# Redesigning a minibinder for an Imm-5-like domain

The surface covered by this binder was mostly helical, with lysines, arginines and histidines surrounding a few hydrophobic side chains. It belonged to an Imm-5-like domain-containing protein from Eubacteriales, and the 63-residue minibinder met it with two helices and their neighboring loops.

Target sequence: METDELVTALRRKREILFSKDGNLLRALNRELAACDRRIAIRWALDGANICAKRLFEKYPFEDAAAQAIKAAESWACGTIKMPQAKRAILECHARAKEPWTDAEGKALFHAVGQACATVHSQRHAIGLAVYELTAVARRYELKTCGRHIYGKISEYRERLKNLEKDPGAVQGQWADFIERSIKKQKDSNNIVI

Starting binder: MLTEKQKKLLEDALEISGGDEENSENDAVRFLLYETFGENYEEGNEEEIEKAKKLVKEWLEEQ

Modelled complex:
């Protein structure tokens, strides 16, 4: 029962309530790390948009999450470079430190920032889930949050399946460094076997 | 041997990694290498990658 991990994290007053290597996320983490980098980026940014919509509902005066996603999309397609995208991502994370952000909001700003950093490194993709599940646990009461947590995990897995089936998911313009990394990823890891 | 600009890049990496140890090191190394090599920092620079890893490790141990 995954409730024990959550209860332990809450008792210790941790900000992050789930582990990328815990029973809930380990399989997803492996799948995201093994897939085409472009699929991982699409998966993460689609999830970031969901988080950003919730953030807009909570804080309509704030657009740092939306701006981070826009910058990450521009970075992924090569119209801006890393320093500009990095600044937007850092501004998104900085909102978690504002006195007006509650515990759910802090987790959602970090989830968006992690998702946007996936453009930089595929290893960041699971960070969306780590922080978004934390946001879910902060949003709902402990006795009812379990069904929402499992619902999100089903959503994560279905999104990945759908993206892997969709030839359009990786079509379009990608930055040169991403295209080169796809070839290196296959050659270095021998994943195709 | 780290300049103030490089220290700022490493601090940015810690913030973006969210305290994940593996991501902190990886992000910091990549931000440092980008400063020297730009977008192609991942290509053919194994010696420079190892130098960057050493500097990042030493900096993280100091804080």
């Amino acid at each position: 029962m995954e409730t024990d991990e959550l209860v332990t994290a809450l008792r210790r007053k941790r900000e992050i309530l789930f582990s990328k290597d815990g029973n809930l996320l380990r399989a997803l983490n492996r799948e995201l790390a093994a897939c085409d980098r472009r699929i991982a980026i699409r998966w993460a940014l689609d999830g970031a948009n969901i988080c950003a919509k919730r953030l807009f509902e909570k804080y309509p005066f704030e657009d740092a999450a939306a701006q981070a996603i826009k910058a990450a999309e521009s970075w992924a397609c090569g119209t801006i470079k890393m320093p500009q995208a990095k600044r937007a991502i850092l501004e998104c994370h900085a909102r978690a430190k504002e006195p007006w952000t509650d515990a759910e909001g802090k987790a959602l700003f970090h989830a968006v920032g992690q998702a946007c950093a996936t453009v930089h490194s595929q290893r960041h993709a699971i960070g969306l889930a780590v922080y978004e599940l934390t946001a879910v646990a902060r949003r709902y009461e402990l006795k009812t949050c379990g069904r929402h947590i499992y619902g999100k995990i089903s959503e994560y897995r279905e999104r990945l399946k759908n993206l892997e089936k969709d030839p359009g998911a990786v079509q379009g313009q990608w930055a040169d460094f991403i295209e080169r990394s796809i070839k290196k990823q296959k050659d270095s890891n021998n994943i195709v076997i | 041997m780290l300049t103030e600009k490089q220290k700022k890049l490493l601090e940015d990496a810690l913030e973006i990694s969210g305290g994940d140890e593996e991501n902190s090191e990886n992000d910091a190394v990549r931000f440092l290498l980008y400063e020297t090599f730009g977008e192609n920092y991942e290509e053919g620079n194994e010696e420079e990658i190892e130098k960057a890893k050493k500097l990042v490790k030493e900096w993280l141990e100091e804080q």

All structures were computed, and effects on binding were judged from those models rather than measured. Each design was built on the current lead, initially the starting binder.

## E39→D/E42→D

In the binder's loop after helix 2, E39 rested against target K81, while E42 made a backbone hydrogen bond with target K184. Set against the starting binder, the double substitution was predicted to bind better, and it became the current lead.

D39 formed a salt bridge with K81 and touched target F177, and D42 paired with K184. The shorter side chains probably placed their charges more favorably, though neither was tested alone.

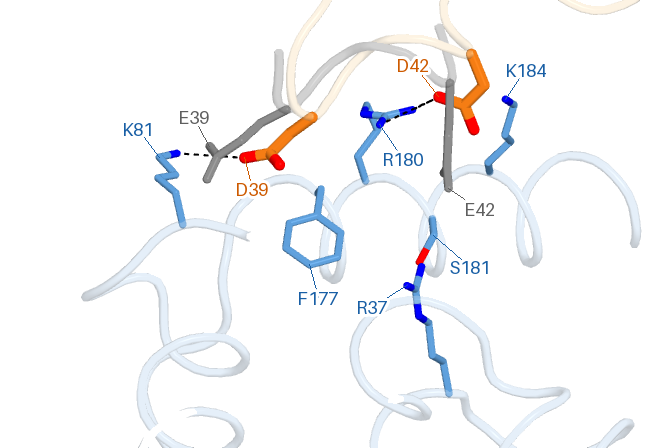
E39→D/E42→D near target K81, F177 and K184, with old side chains in gray, new ones in orange and target residues in blue. Here and below, any dashes link polar atoms that lie close in one sampled model; the description keeps to bonds found in a majority of the models.

## I16→S/D42→Q

Binder I16, on helix 1, nestled against target K86, I89 and L90 and made a backbone hydrogen bond with Q114. D42 held its new salt bridge. Predicted binding worsened sharply with this pair.

No reliable bound arrangement emerged. Losing hydrophobic bulk at 16, charge at 42, or both could have been responsible.

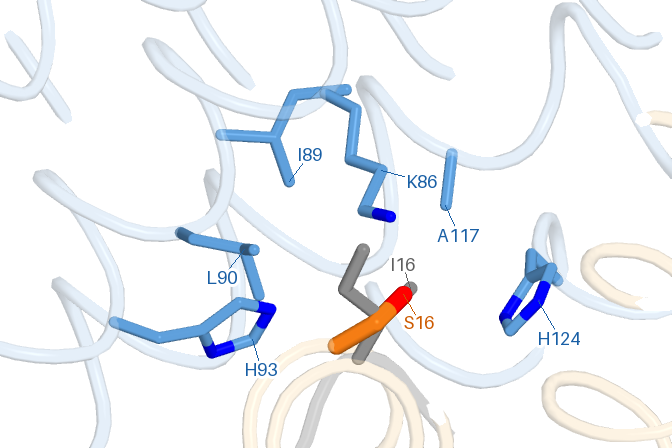
I16→S beside target K86, I89 and L90.

## L9→N/E22→R

L9, on the binder's first helix, only grazed target K86, while E22, on its second, paired with target K20. With both substituted, binding was expected to fall far below the current lead's.

N9 hydrogen-bonded to K86, but R22 found no steady partner and binder I16 lost touch with target I89. Placing a positive charge near a lysine was one plausible cause.

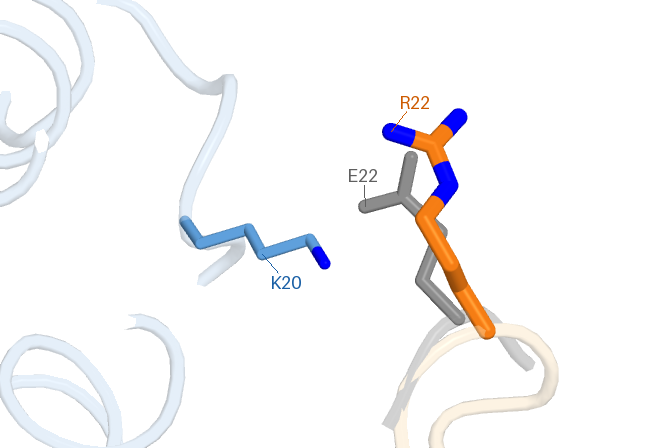
E22→R beside target K20.

## L9→F/Y34→H

This design replaced the peripheral L9 together with binder Y34, which lay against target M82 and P83 from helix 2. Compared with the current lead, its modelled binding was much weaker.

F9 made no lasting target contact, and H34 kept tyrosine's partners. The smaller, more polar ring may have covered them less well, but the phenylalanine could also have been at fault.

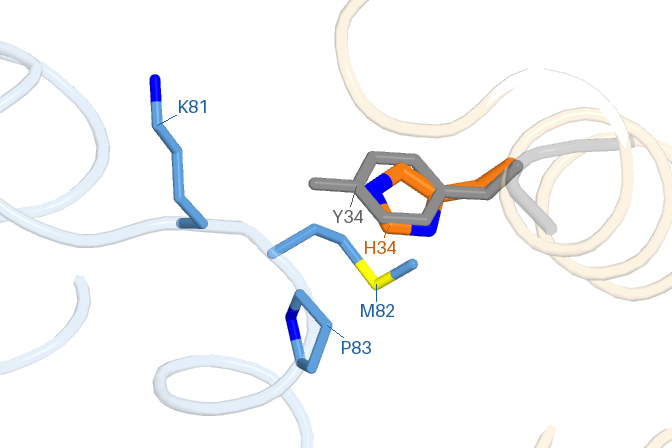
Y34→H beside target M82 and P83.

## D12→E

Binder D12, on helix 1, formed a salt bridge with target K86 and also touched L90. Predicted binding held with glutamate, and the current lead stayed in place.

E12 kept the bridge and the L90 contact, suggesting room for an extra methylene but little use for it.

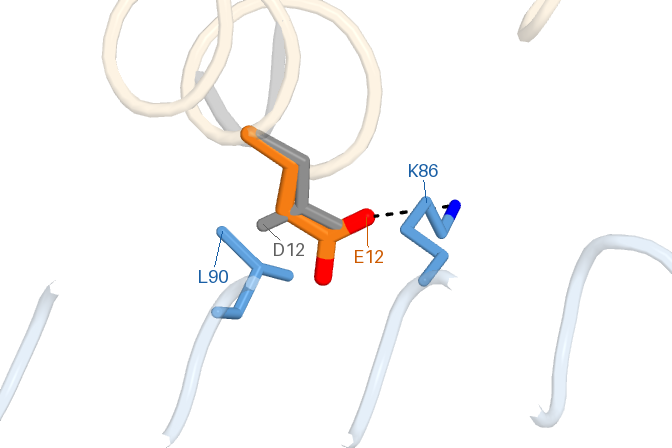
D12→E beside target K86 and L90.

## F31→A/D39→L

The ring of binder F31 reached from helix 2 to target M82 and K86, while D39 engaged K81 and F177. Once both were replaced, binding was expected to drop steeply.

The complex could not be modelled with confidence. Alanine probably left a hydrophobic gap, and leucine could not pair with a lysine, but their effects were inseparable.

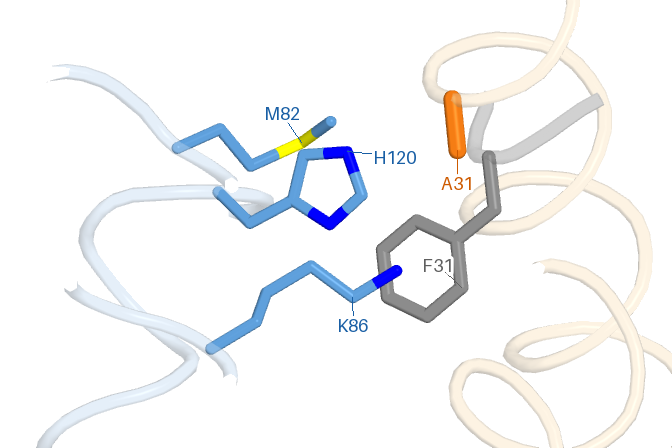
F31→A near target M82, K86 and H120.

## D27→R

From helix 2, binder D27 hydrogen-bonded to target H120 and H124. The arginine design was predicted to be far inferior to the current lead.

It yielded no dependable binding geometry. Aspartate is compact and accepts hydrogen bonds, so a long, positive donor was probably a poor match for these histidines.

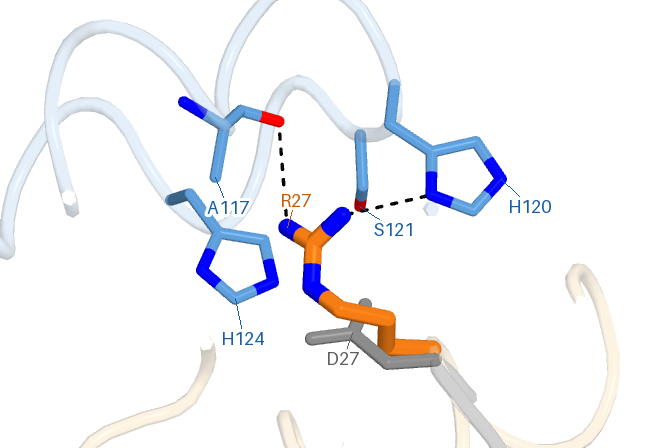
D27→R beside target H120 and H124.

## N23→Y

Binder N23 sat against target H124, a turn earlier on helix 2. Computed binding deteriorated badly with tyrosine.

Y23 still touched H124 and added packing and a backbone hydrogen bond with target R123, while binder E15 lost contact with target H93. The bulky ring may have shifted the binder, though the contacts gave no clear explanation.

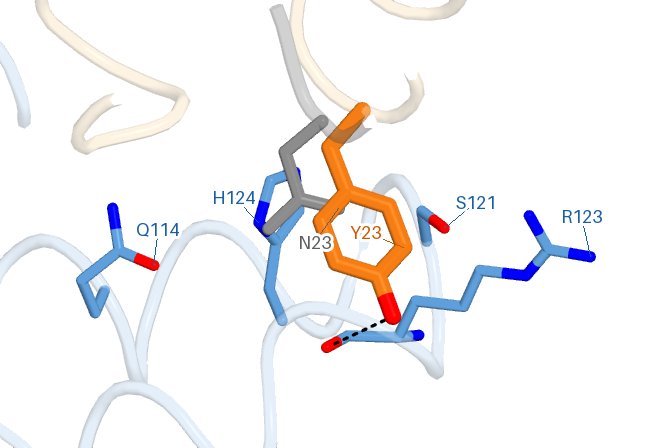
N23→Y beside target R123 and H124.

## N23→L

Leucine was next to replace the asparagine facing target H124. Binding was expected to stay level with the current lead, which was retained.

L23 touched both R123 and H124. Leucine is close to asparagine in shape, hinting that fit mattered more here than polarity.

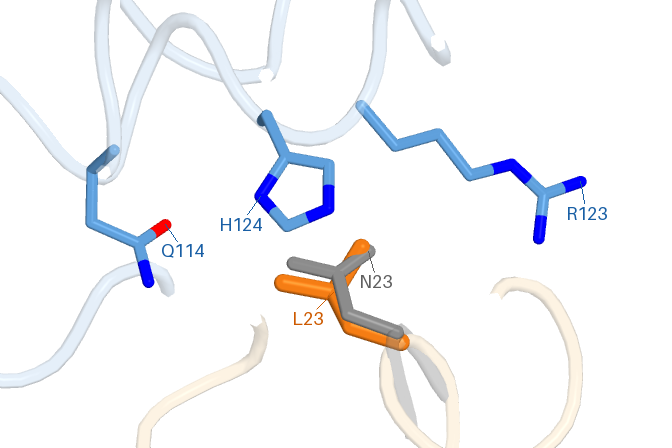
N23→L beside target R123 and H124.

## E15→W/N40→D

Binder E15, on helix 1, lay across target L90 and H93 and paired with K97. In the loop, N40 hydrogen-bonded to target R180. Against the current lead, this design's predicted binding was much poorer.

D40 gained a salt bridge with R180, but W15 settled against K97 and H110, abandoning L90 and H93, and binder E22 lost its bridge to K20. The tryptophan seemed the likelier problem, although it was never tested alone.

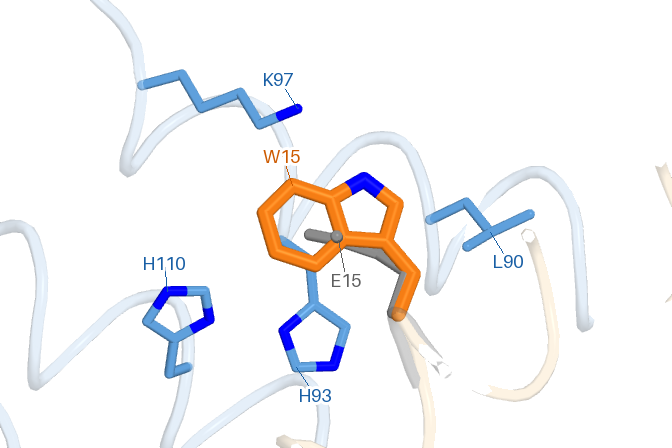
E15→W among target L90, H93, K97 and H110.

## Y34→F

This substitution removed only the hydroxyl from the binder ring covering target M82 and P83. Modelled binding worsened.

F34 kept both neighbors, so the contacts did not explain the decline. The result suggested that the hydroxyl contributed something beyond ring packing.

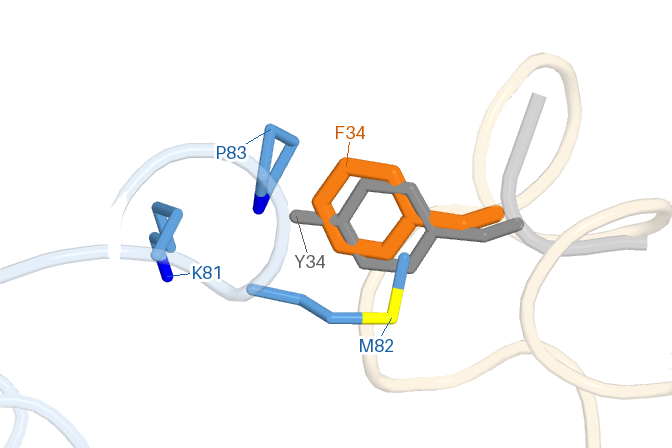
Y34→F beside target M82 and P83.

## D12→Q

Glutamine removed the charge that binder D12 offered to target K86. Binding was expected to remain about the same, leaving the current lead unchanged.

Q12 hydrogen-bonded to K86 and still touched L90. A polar partner for the lysine was apparently enough.

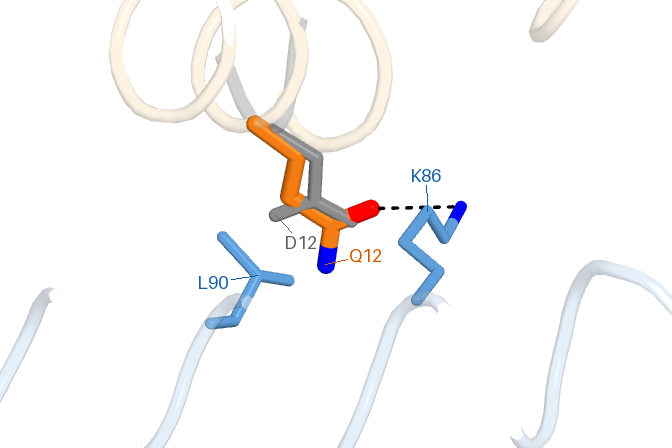
D12→Q beside target K86 and L90.

## N23→T/N26→W

On the binder's second helix, N23 contacted target H124 and N26 merely brushed R123. Beside the current lead, the double substitution was predicted to bind far less well.

T23 retained H124 and W26 leaned on R123, leaving no obvious culprit. Threonine's modest helix preference or tryptophan's bulk might have contributed.

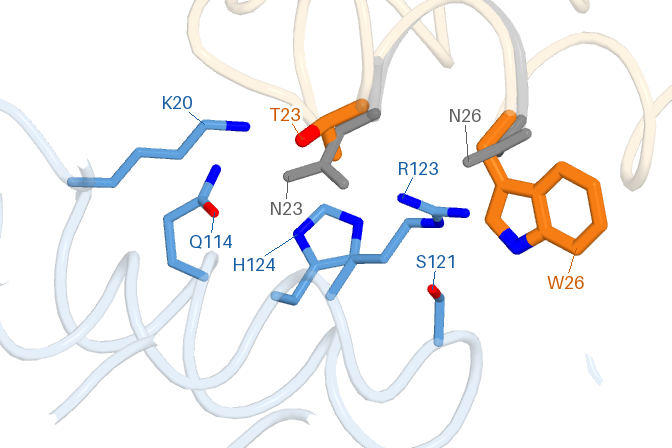
N23→T/N26→W near target R123 and H124.

## G18→R

G18, in the loop between the binder's first two helices, had only faint contact with target I16, Q114 and Y131. Predicted binding improved with arginine, making this design the current lead.

R18 formed a salt bridge with the target's E15, hydrogen-bonded to H110 and lay against H93 and Y131. Reaching this acidic and aromatic patch probably outweighed the loss of the bridge between the binder's own E15 and target K97.

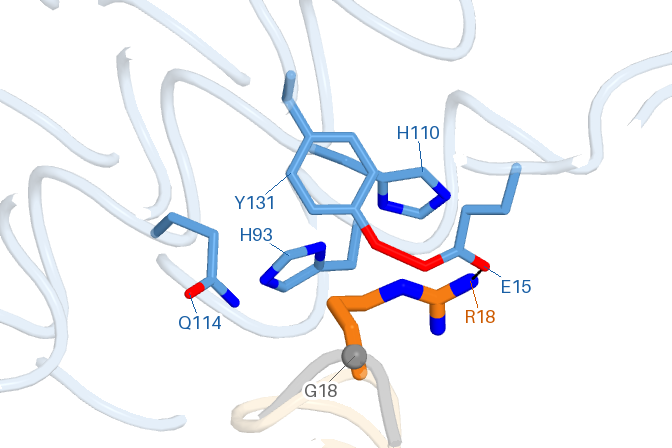
G18→R among target E15, H93, H110 and Y131.

## N23→D

With R18 in place, the binder asparagine beside target H124 became aspartate. Binding was expected to match the current lead's, and the substitution was not carried forward.

D23 kept H124 and formed a salt bridge with target R123, while binder E22 lost its bridge to K20. The gain and loss may have cancelled.

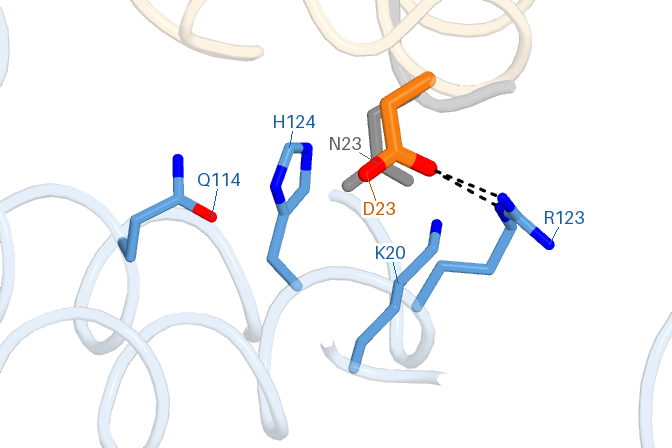
N23→D near target K20, R123 and H124.

## What the target wants

The best design combined E39→D/E42→D/G18→R. It had a confidently modelled interface and was predicted to bind better than the starting binder.

Final binder: MLTEKQKKLLEDALEISRGDEENSENDAVRFLLYETFGDNYDEGNEEEIEKAKKLVKEWLEEQ

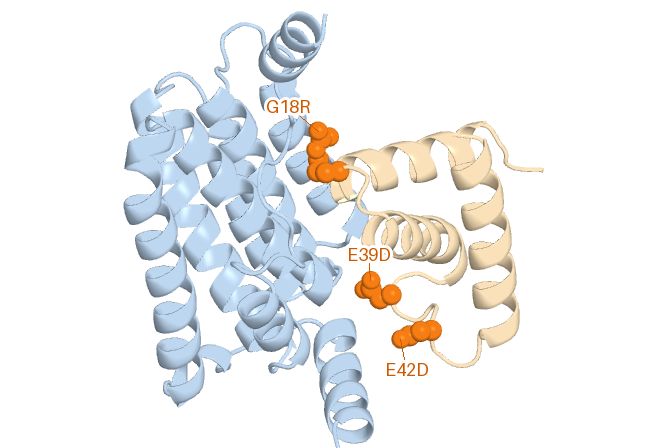
The final complex, with the target in pale blue, the binder in pale orange and substituted side chains as orange spheres.

The predictions favored hydrophobic binder residues I16 and F31 against the target's M82, K86, I89 and L90, although each was changed only in a pair. Single substitutions gave firmer support to D27 facing target H120 and H124, tyrosine over phenylalanine at 34, and R18 reaching toward target E15 and H110. Aspartates at 39 and 42, taken together, suited target K81 and K184.

Binder position 12 accepted aspartate, glutamate or glutamine, and position 23 accepted asparagine, leucine or aspartate. The models argued against tyrosine at 23 and arginine at 27, and, less directly, against tryptophan at 15 or 26, arginine at 22 and replacing L9. On this largely basic surface, they favored positive charge where it could reach an acidic partner.